Mutating a nanobody against a MarR family transcriptional regulator

A glutamate in a helix near the C-terminus stands out in this site on the target, a MarR family transcriptional regulator from Enterobacterales, because it meets both charged and aromatic side chains of the starting nanobody. All structures and outcomes here are computed predictions, with no experiment to confirm them.

Target sequence: MIYCKRVYESVSPEDGYRVLVDRLWPRGIKKTDLQYREWNKEVAPSNELRKWFHQNTDQFSAFIERYYQELNNNPQSWVALIEKAQQGNLTLLYSAKDAEHNQAQVLKAFIEENIQSLDK

Starting binder sequence: QVQLVESGGGLVQPGGSLRLSCAASGFVFGLYIMNWVRQPPGKGLEWVSAIRRFLGRTYYADSVEGRFTIIRDNDKKMVYLQMTSLKTEDTAVYYCARVRGRIRRGYLESVDPEGQGTQVTVSS

In silico complex, binder last:
Amino acid sequence: MIYCKRVYESVSPEDGYRVLVDRLWPRGIKKTDLQYREWNKEVAPSNELRKWFHQNTDQFSAFIERYYQELNNNPQSWVALIEKAQQGNLTLLYSAKDAEHNQAQVLKAFIEENIQSLDK
Amino acid sequence: QVQLVESGGGLVQPGGSLRLSCAASGFVFGLYIMNWVRQPPGKGLEWVSAIRRFLGRTYYADSVEGRFTIIRDNDKKMVYLQMTSLKTEDTAVYYCARVRGRIRRGYLESVDPEGQGTQVTVSS
Repeated sequence: MIYCKRVYESVSPEDGYRVLVDRLWPRGIKKTDLQYREWNKEVAPSNELRKWFHQNTDQFSAFIERYYQELNNNPQSWVALIEKAQQGNLTLLYSAKDAEHNQAQVLKAFIEENIQSLDK
Repeated sequence: QVQLVESGGGLVQPGGSLRLSCAASGFVFGLYIMNWVRQPPGKGLEWVSAIRRFLGRTYYADSVEGRFTIIRDNDKKMVYLQMTSLKTEDTAVYYCARVRGRIRRGYLESVDPEGQGTQVTVSS
């Protein structure tokens, strides 16, 4: 299973492999206090896309398309995450307040479709 | 609240064409795989077509391949089914349906409709 979880939520055994997918470190959390196996800055949206979306929060469809293009152009950042998702639970940690309109949700959907491509 | 509203059905002669529409609201449309399913008279649901969230890759049941085209518009939150070369066996109530998880061939047969559907009747 692939989960998306805010960094401020409690850790659960069902989380499995916990990976932070923000490019910037979450506000209000010491690095020693967050339980995570990996901080993958390279899989997060570029600084340019993040800033653009911050100013254009009503354009989530456009964010999905642009972030999808970034992921396609950088497979090295996410190929290992597919392997983790196939081996057990994968939890994508994020800090954004909107639980539905954030990059972790897009990345979850992207990984799910790339696993399905392997099932051709 | 999730809503899927189908429209565009009607009565058409064999060989005719129709374009079905599905208006979606209440969920993040761009993160869902969108599907058409249909229910012929006196039969259960059968899967018709699917379109992926990304790259627009499409999938069709053997019975409609080459005749039907699924299209999605993420900005307008719409799914369409362009039907051509219609046959009497295409007569059914058509529903759009959403899936979040994986696509597997055959697995989409368990996707339940959430809207009222739109009637397509192909009759001479």

Residues are numbered sequentially along each chain, without an antibody numbering scheme. The glutamate is target E113, which forms salt bridges with binder R52 and R53. Beside it, binder F54 covers a largely hydrophobic patch that includes target I64, Y68, A109 and F110, while the binder's third hypervariable loop reaches toward the target's tail at Q116. Each round mutates the parent, the best design up to that point.

In round 1, introducing G101P/R104H into the binder lowers its predicted affinity. In the parent, binder G101 only grazes target E112 and Q116, and binder R104 grazes target D119. The variant cannot be placed reliably on the target. Such faint contacts explain little, although proline may deny the loop a backbone shape that glycine allows.

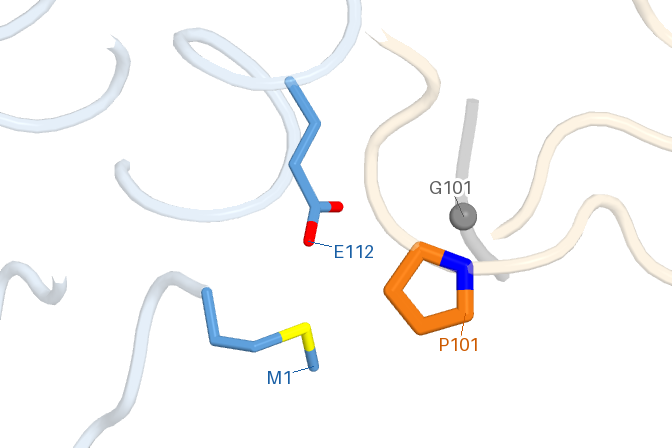
Binder G101P with target M1 and E112, showing the old side chain in gray, the new one in orange and the target's residues in blue. Throughout, dashed lines are the polar contacts of just the one model drawn; a bond that most other predictions lack is treated as absent in the text.

In round 2, the binder with R53Q/F54L is predicted to underperform the parent. Binder R53 pairs with both target E112 and E113, and binder F54 lies across the hydrophobic patch. The variant has no dependable binding mode. Glutamine lacks the charge and leucine the broad aromatic face, so either loss could be responsible.

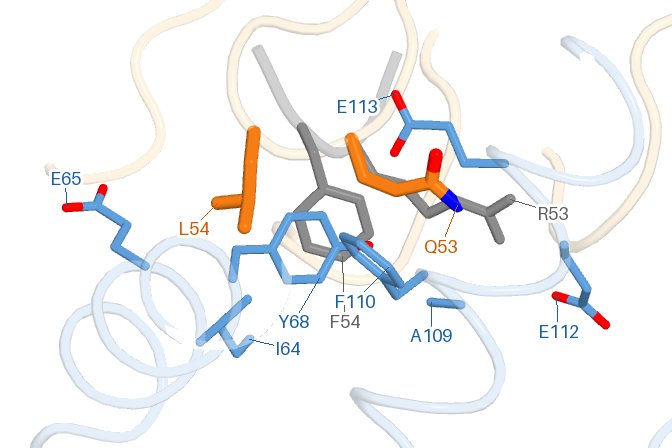
Binder R53Q/F54L with target I64, Y68, A109, F110, E112 and E113.

As modelled in round 3, R53H/R104K appears to compromise binding. The position of this variant on the target is uncertain. Lysine keeps the positive charge near target D119, whereas a short, mostly neutral histidine is unlikely to sustain the salt bridges to target E112 and E113. That makes R53H the likelier cause, though it is not tested alone.

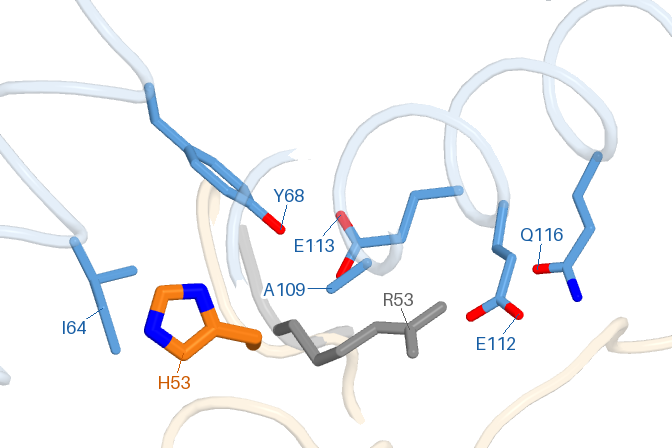
Binder R53H with target residues including A109, E112, E113 and Q116.

Round 4 tests F54M/R57K/R100L, and the prediction is a large impairment. No credible complex emerges. The mutations remove the binder's ring from the hydrophobic patch and the side chain of binder R100, which hydrogen-bonds to target Q105. Binder R57 has no consistent contact in this parent. Losing the ring is a plausible cause, but the effects cannot be separated.

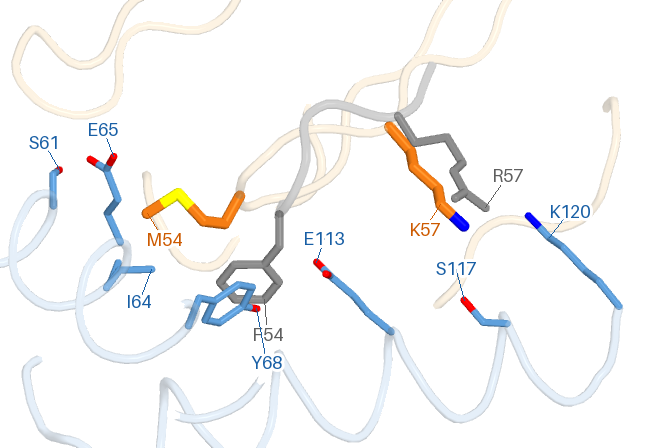
Binder F54M/R57K with target residues including I64, Y68, E113, S117 and K120.

In round 5, introducing G101T decreases the binder's computed affinity. The glycine only brushes target E112 and Q116, yet this mutation alone leaves the binding mode unresolved. A branched side chain may crowd the approach to target E112, or the loop may depend on the backbone freedom of glycine. Both readings also fit the proline variant.

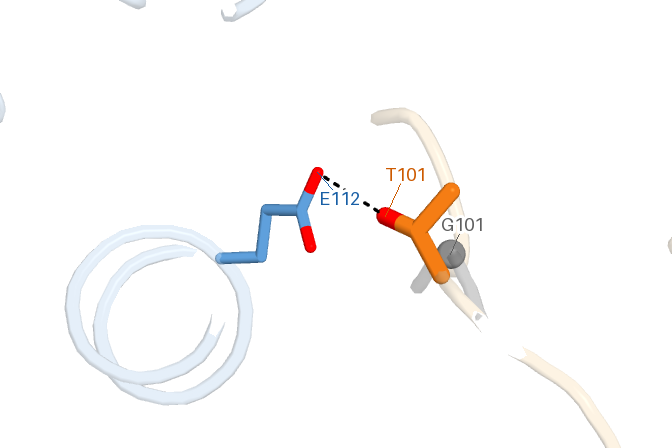
Binder G101T with target E112.

The round 6 binder, with L31I/F54Y/R104V, is predicted to fall far short of the parent. Binder L31 normally rests against target I64, Q105 and V106, but the variant's contacts cannot be assigned. Isoleucine changes the shape there, tyrosine brings a hydroxyl to the hydrophobic patch, and valine removes a charge near target D119. Any of these may contribute.

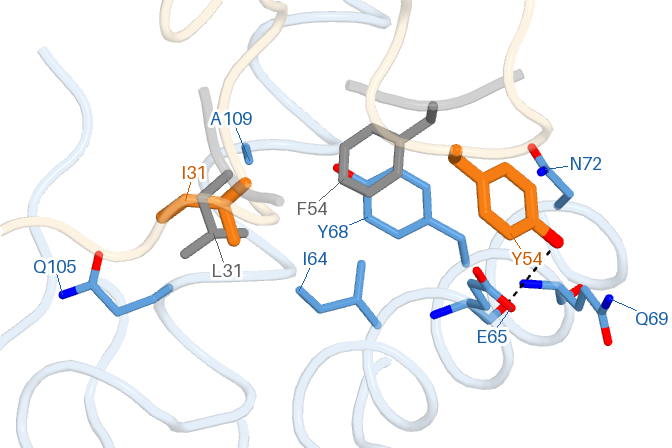
Binder L31I/F54Y with target residues including I64, Y68, Q105 and A109.

By the round 7 prediction, F54W/L55F appears to weaken binding. Binder F54 and L55 both lean on target Y68 in the parent, and the variant finds no well-defined placement. Both replacements are hydrophobic but larger, which suggests that this surface has limited room for added bulk.

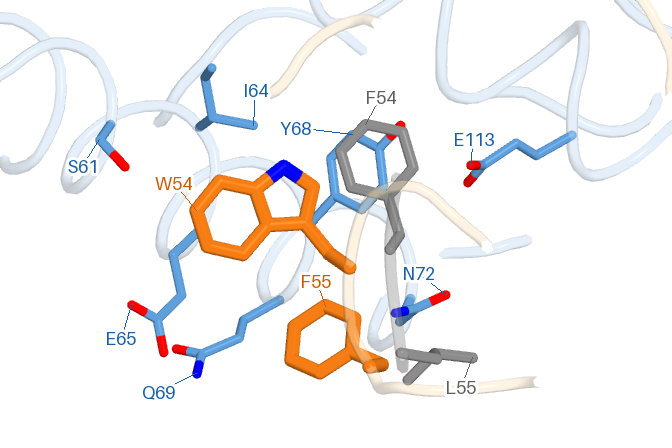
Binder F54W/L55F with target residues including I64, Y68, N72 and E113.

For R52Y in round 8, the computed outcome is a probable impairment. Binder R52 lies against target E113, pairs with its carboxylate and hydrogen-bonds to its backbone. With tyrosine, the complex is no longer modelled with confidence. A rigid, neutral ring presumably cannot replace a flexible cation beside this glutamate.

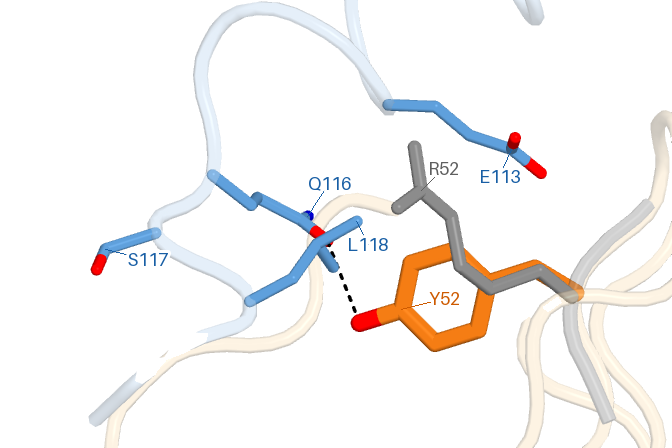
Binder R52Y with target E113, Q116, S117 and L118.

In round 9, introducing I103V leaves predicted affinity about unchanged. Valine keeps the backbone hydrogen bond to target Q116 and also sits against that residue. A bond made through the backbone would be expected to tolerate a slightly smaller side chain. The starting design remains the parent.

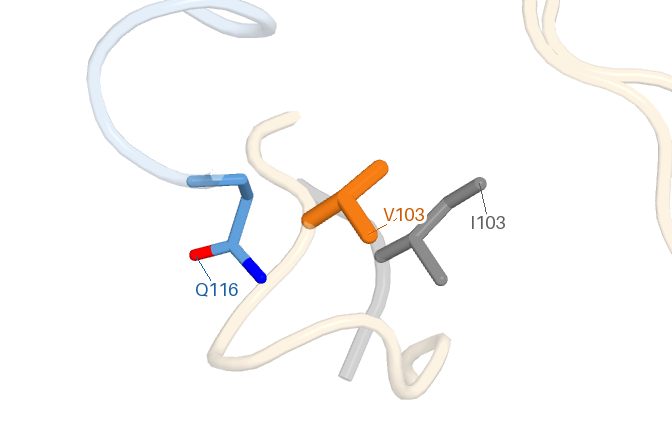
Binder I103V with target Q116.

In round 10, the binder with R102V/I103V is predicted to outbind the parent. Binder R102 lies along target I115 and Q116, whereas the valine replacing it meets target E112, and binder position 103 loses its bond to target Q116. Since I103V alone is neutral, the gain points to R102V, by itself or in combination. A compact side chain may seat the loop better against the helix. Both mutations are carried forward.

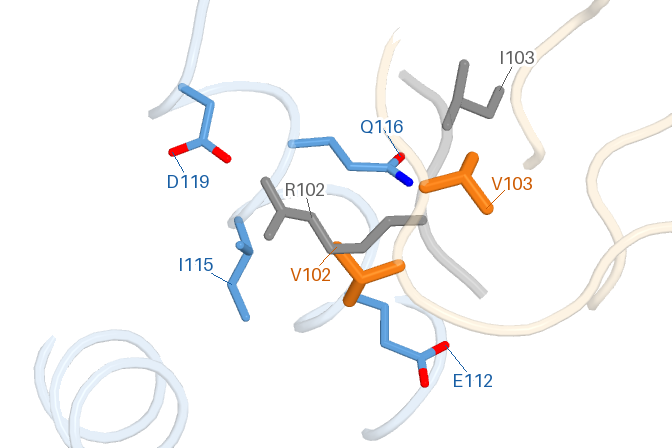
Binder R102V/I103V with target E112, I115, Q116 and D119.

As modelled in round 11, R100S appears to boost binding. Binder R100 hydrogen-bonds to target Q105 but holds its positive charge close to target K108. Serine makes no lasting contact, while elsewhere binder L55 gains contact with target Y68, and binder Y59 with target L118 and D119. Relief of charge repulsion may outweigh the lost hydrogen bonds. R100L also removes the charge in round 4, where the accompanying mutations could mask a benefit. R100S is kept.

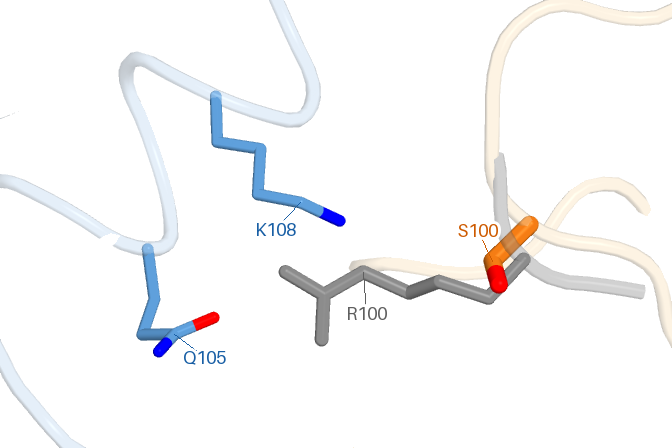
Binder R100S with target Q105 and K108.

Round 12 tests I33T, and the prediction is a probable loss of affinity. Binder I33 lightly touches target E113, Q116 and L118, and threonine reaches only the glutamate. The variant also loses the salt bridge that binder R57 now makes with target D119, along with the hold of binder Y59 on target L118 and its hydrogen bond to D119. The isoleucine may therefore help position the target's tail, and it stays in the parent.

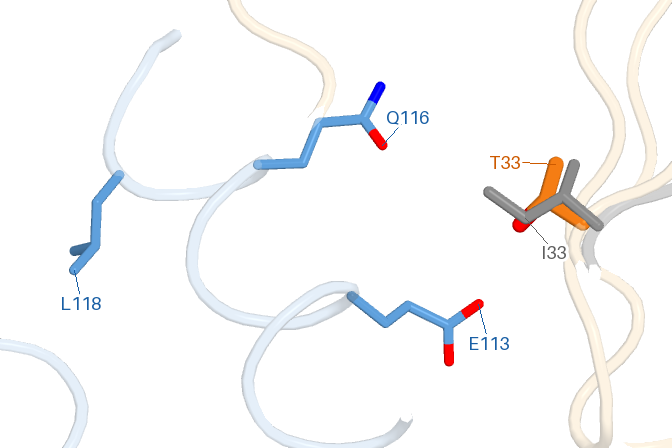
Binder I33T with target E113, Q116 and L118.

In round 13, introducing L55N increases the binder's predicted affinity. Leucine rests on target Y68, while asparagine hardly reaches it, and binder V103 gains contact with target L118. A smaller polar residue may suit this edge of the patch, although the local contacts do not explain the gain. This variant becomes the parent.

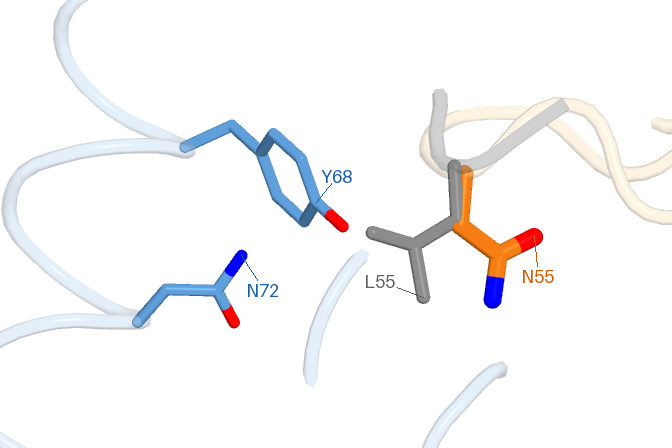
Binder L55N with target Y68 and N72.

The round 14 binder, with G101A/V102G/V103I, is predicted to underperform the parent by a wide margin. In the parent, the backbone of binder G101 hydrogen-bonds to target E112, binder V102 sits against target E112 and I115, and binder V103 meets target L118. The variant has no reliable placement. Replacing the glycine echoes rounds 1 and 5, and stripping the side chain from position 102 probably adds to the cost.

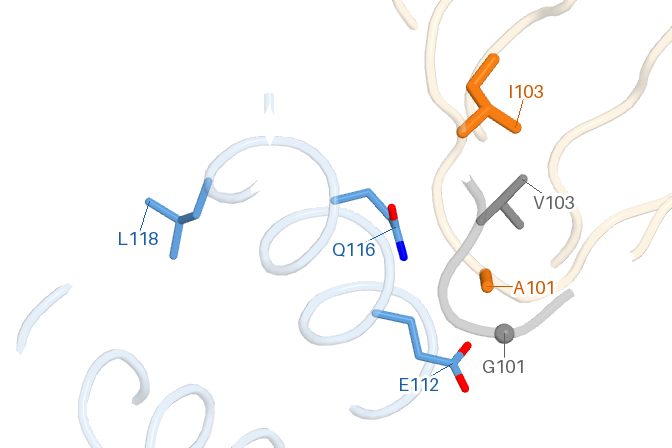
Binder G101A/V103I with target E112, Q116 and L118.

By the round 15 prediction, V28P/S110G appears to be neutral. Proline keeps the valine's contact with target F60 but not with target E100, and binder L31 gains contact with target F60, perhaps in compensation. Binder position 110 makes no regular contact in either form. Neither mutation is retained.

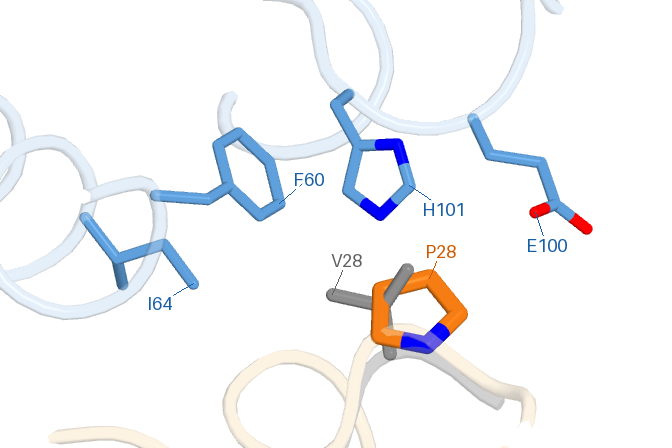
Binder V28P with target F60, I64, E100 and H101.

For R57K in round 16, the computed outcome is probably a wash. Lysine preserves the arginine's salt bridge to target D119, suggesting that either positive side chain serves here. The parent is unchanged.

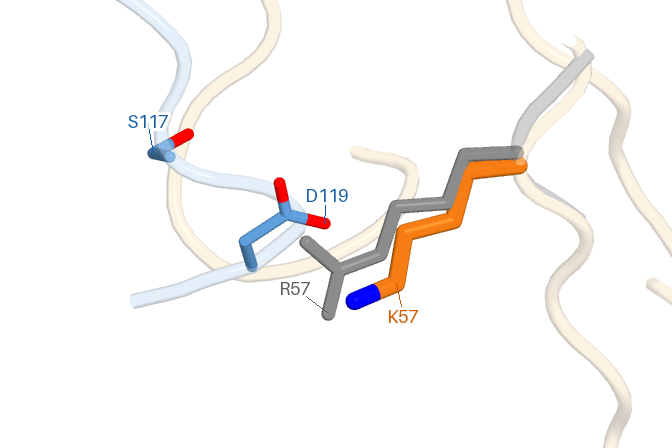
Binder R57K with target S117 and D119.

In round 17, introducing R57K/Y107R/V111I raises predicted affinity. The salt bridge to target D119 persists, and binder positions 107 and 111 have no stable target contact before or after. Binder V103 trades its contact with target L118 for a backbone-to-backbone hydrogen bond with target S117, and binder R52 loses its bond to the backbone of target E113. Because R57K alone is neutral, the gain likely involves Y107R, V111I or both, perhaps through the shape of the loop. All three are carried forward.

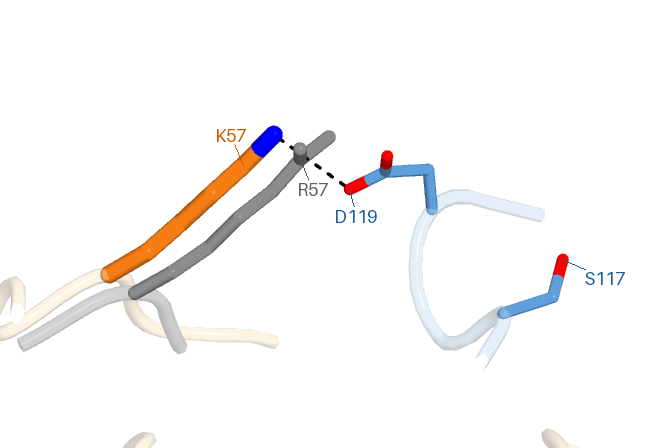
Binder R57K in this variant, with target S117 and D119.

As modelled in round 18, L31D/V103L appears to compromise binding severely. Binder L31 nestles among target I64, Q105, V106 and A109, and binder V103 pairs its backbone with target S117. The variant cannot be positioned with confidence. Burying a charged aspartate on that largely nonpolar surface is the likelier problem, though V103L may contribute. Both are discarded.

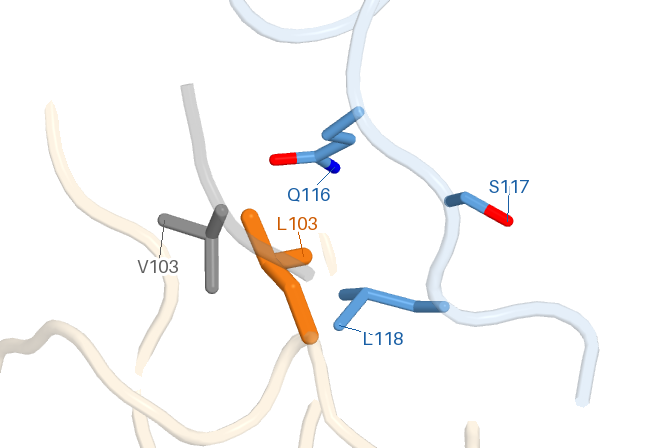
Binder V103L, with the variant laid onto the parent's pose, beside target Q116, S117 and L118.

The best design overall comes from round 17. It carries L55N/R57K/R100S/R102V/I103V/Y107R/V111I and is predicted to bind far better than the starting nanobody.

Final binder sequence: QVQLVESGGGLVQPGGSLRLSCAASGFVFGLYIMNWVRQPPGKGLEWVSAIRRFNGKTYYADSVEGRFTIIRDNDKKMVYLQMTSLKTEDTAVYYCARVSGVVRRGRLESIDPEGQGTQVTVSS

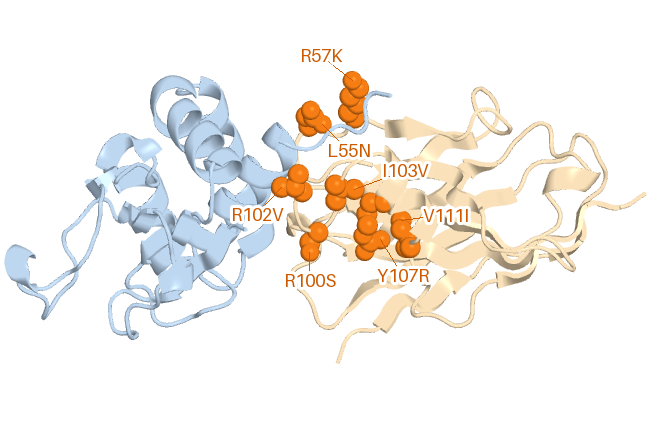
The whole final complex, with the target in pale blue, the binder in pale orange and the side chains that differ from the start as orange spheres.

The predictions favor a binder that covers the target's hydrophobic patch and places positive charge against the neighboring acids. Binder L31 and F54 provide the nonpolar surface, binder R52 and R53 meet target E113, with R53 also pairing with target E112, and lysine or arginine at binder position 57 pairs with target D119. Along the helix end and tail, the favored binder has glycine at 101, a compact valine at 102, and backbone hydrogen bonds from 103 and 105 to target S117. Binder Y59 and L108 rest on target L118, and isoleucine is preferred to threonine at binder position 33. Small polar residues do well at binder positions 55 and 100.

The predictions argue against replacing binder G101 or R52, and against an arginine close to target K108. On the less direct evidence of combined mutations, they also disfavor neutralizing binder R53, changing the size or polarity of binder F54, and putting a charge at binder position 31.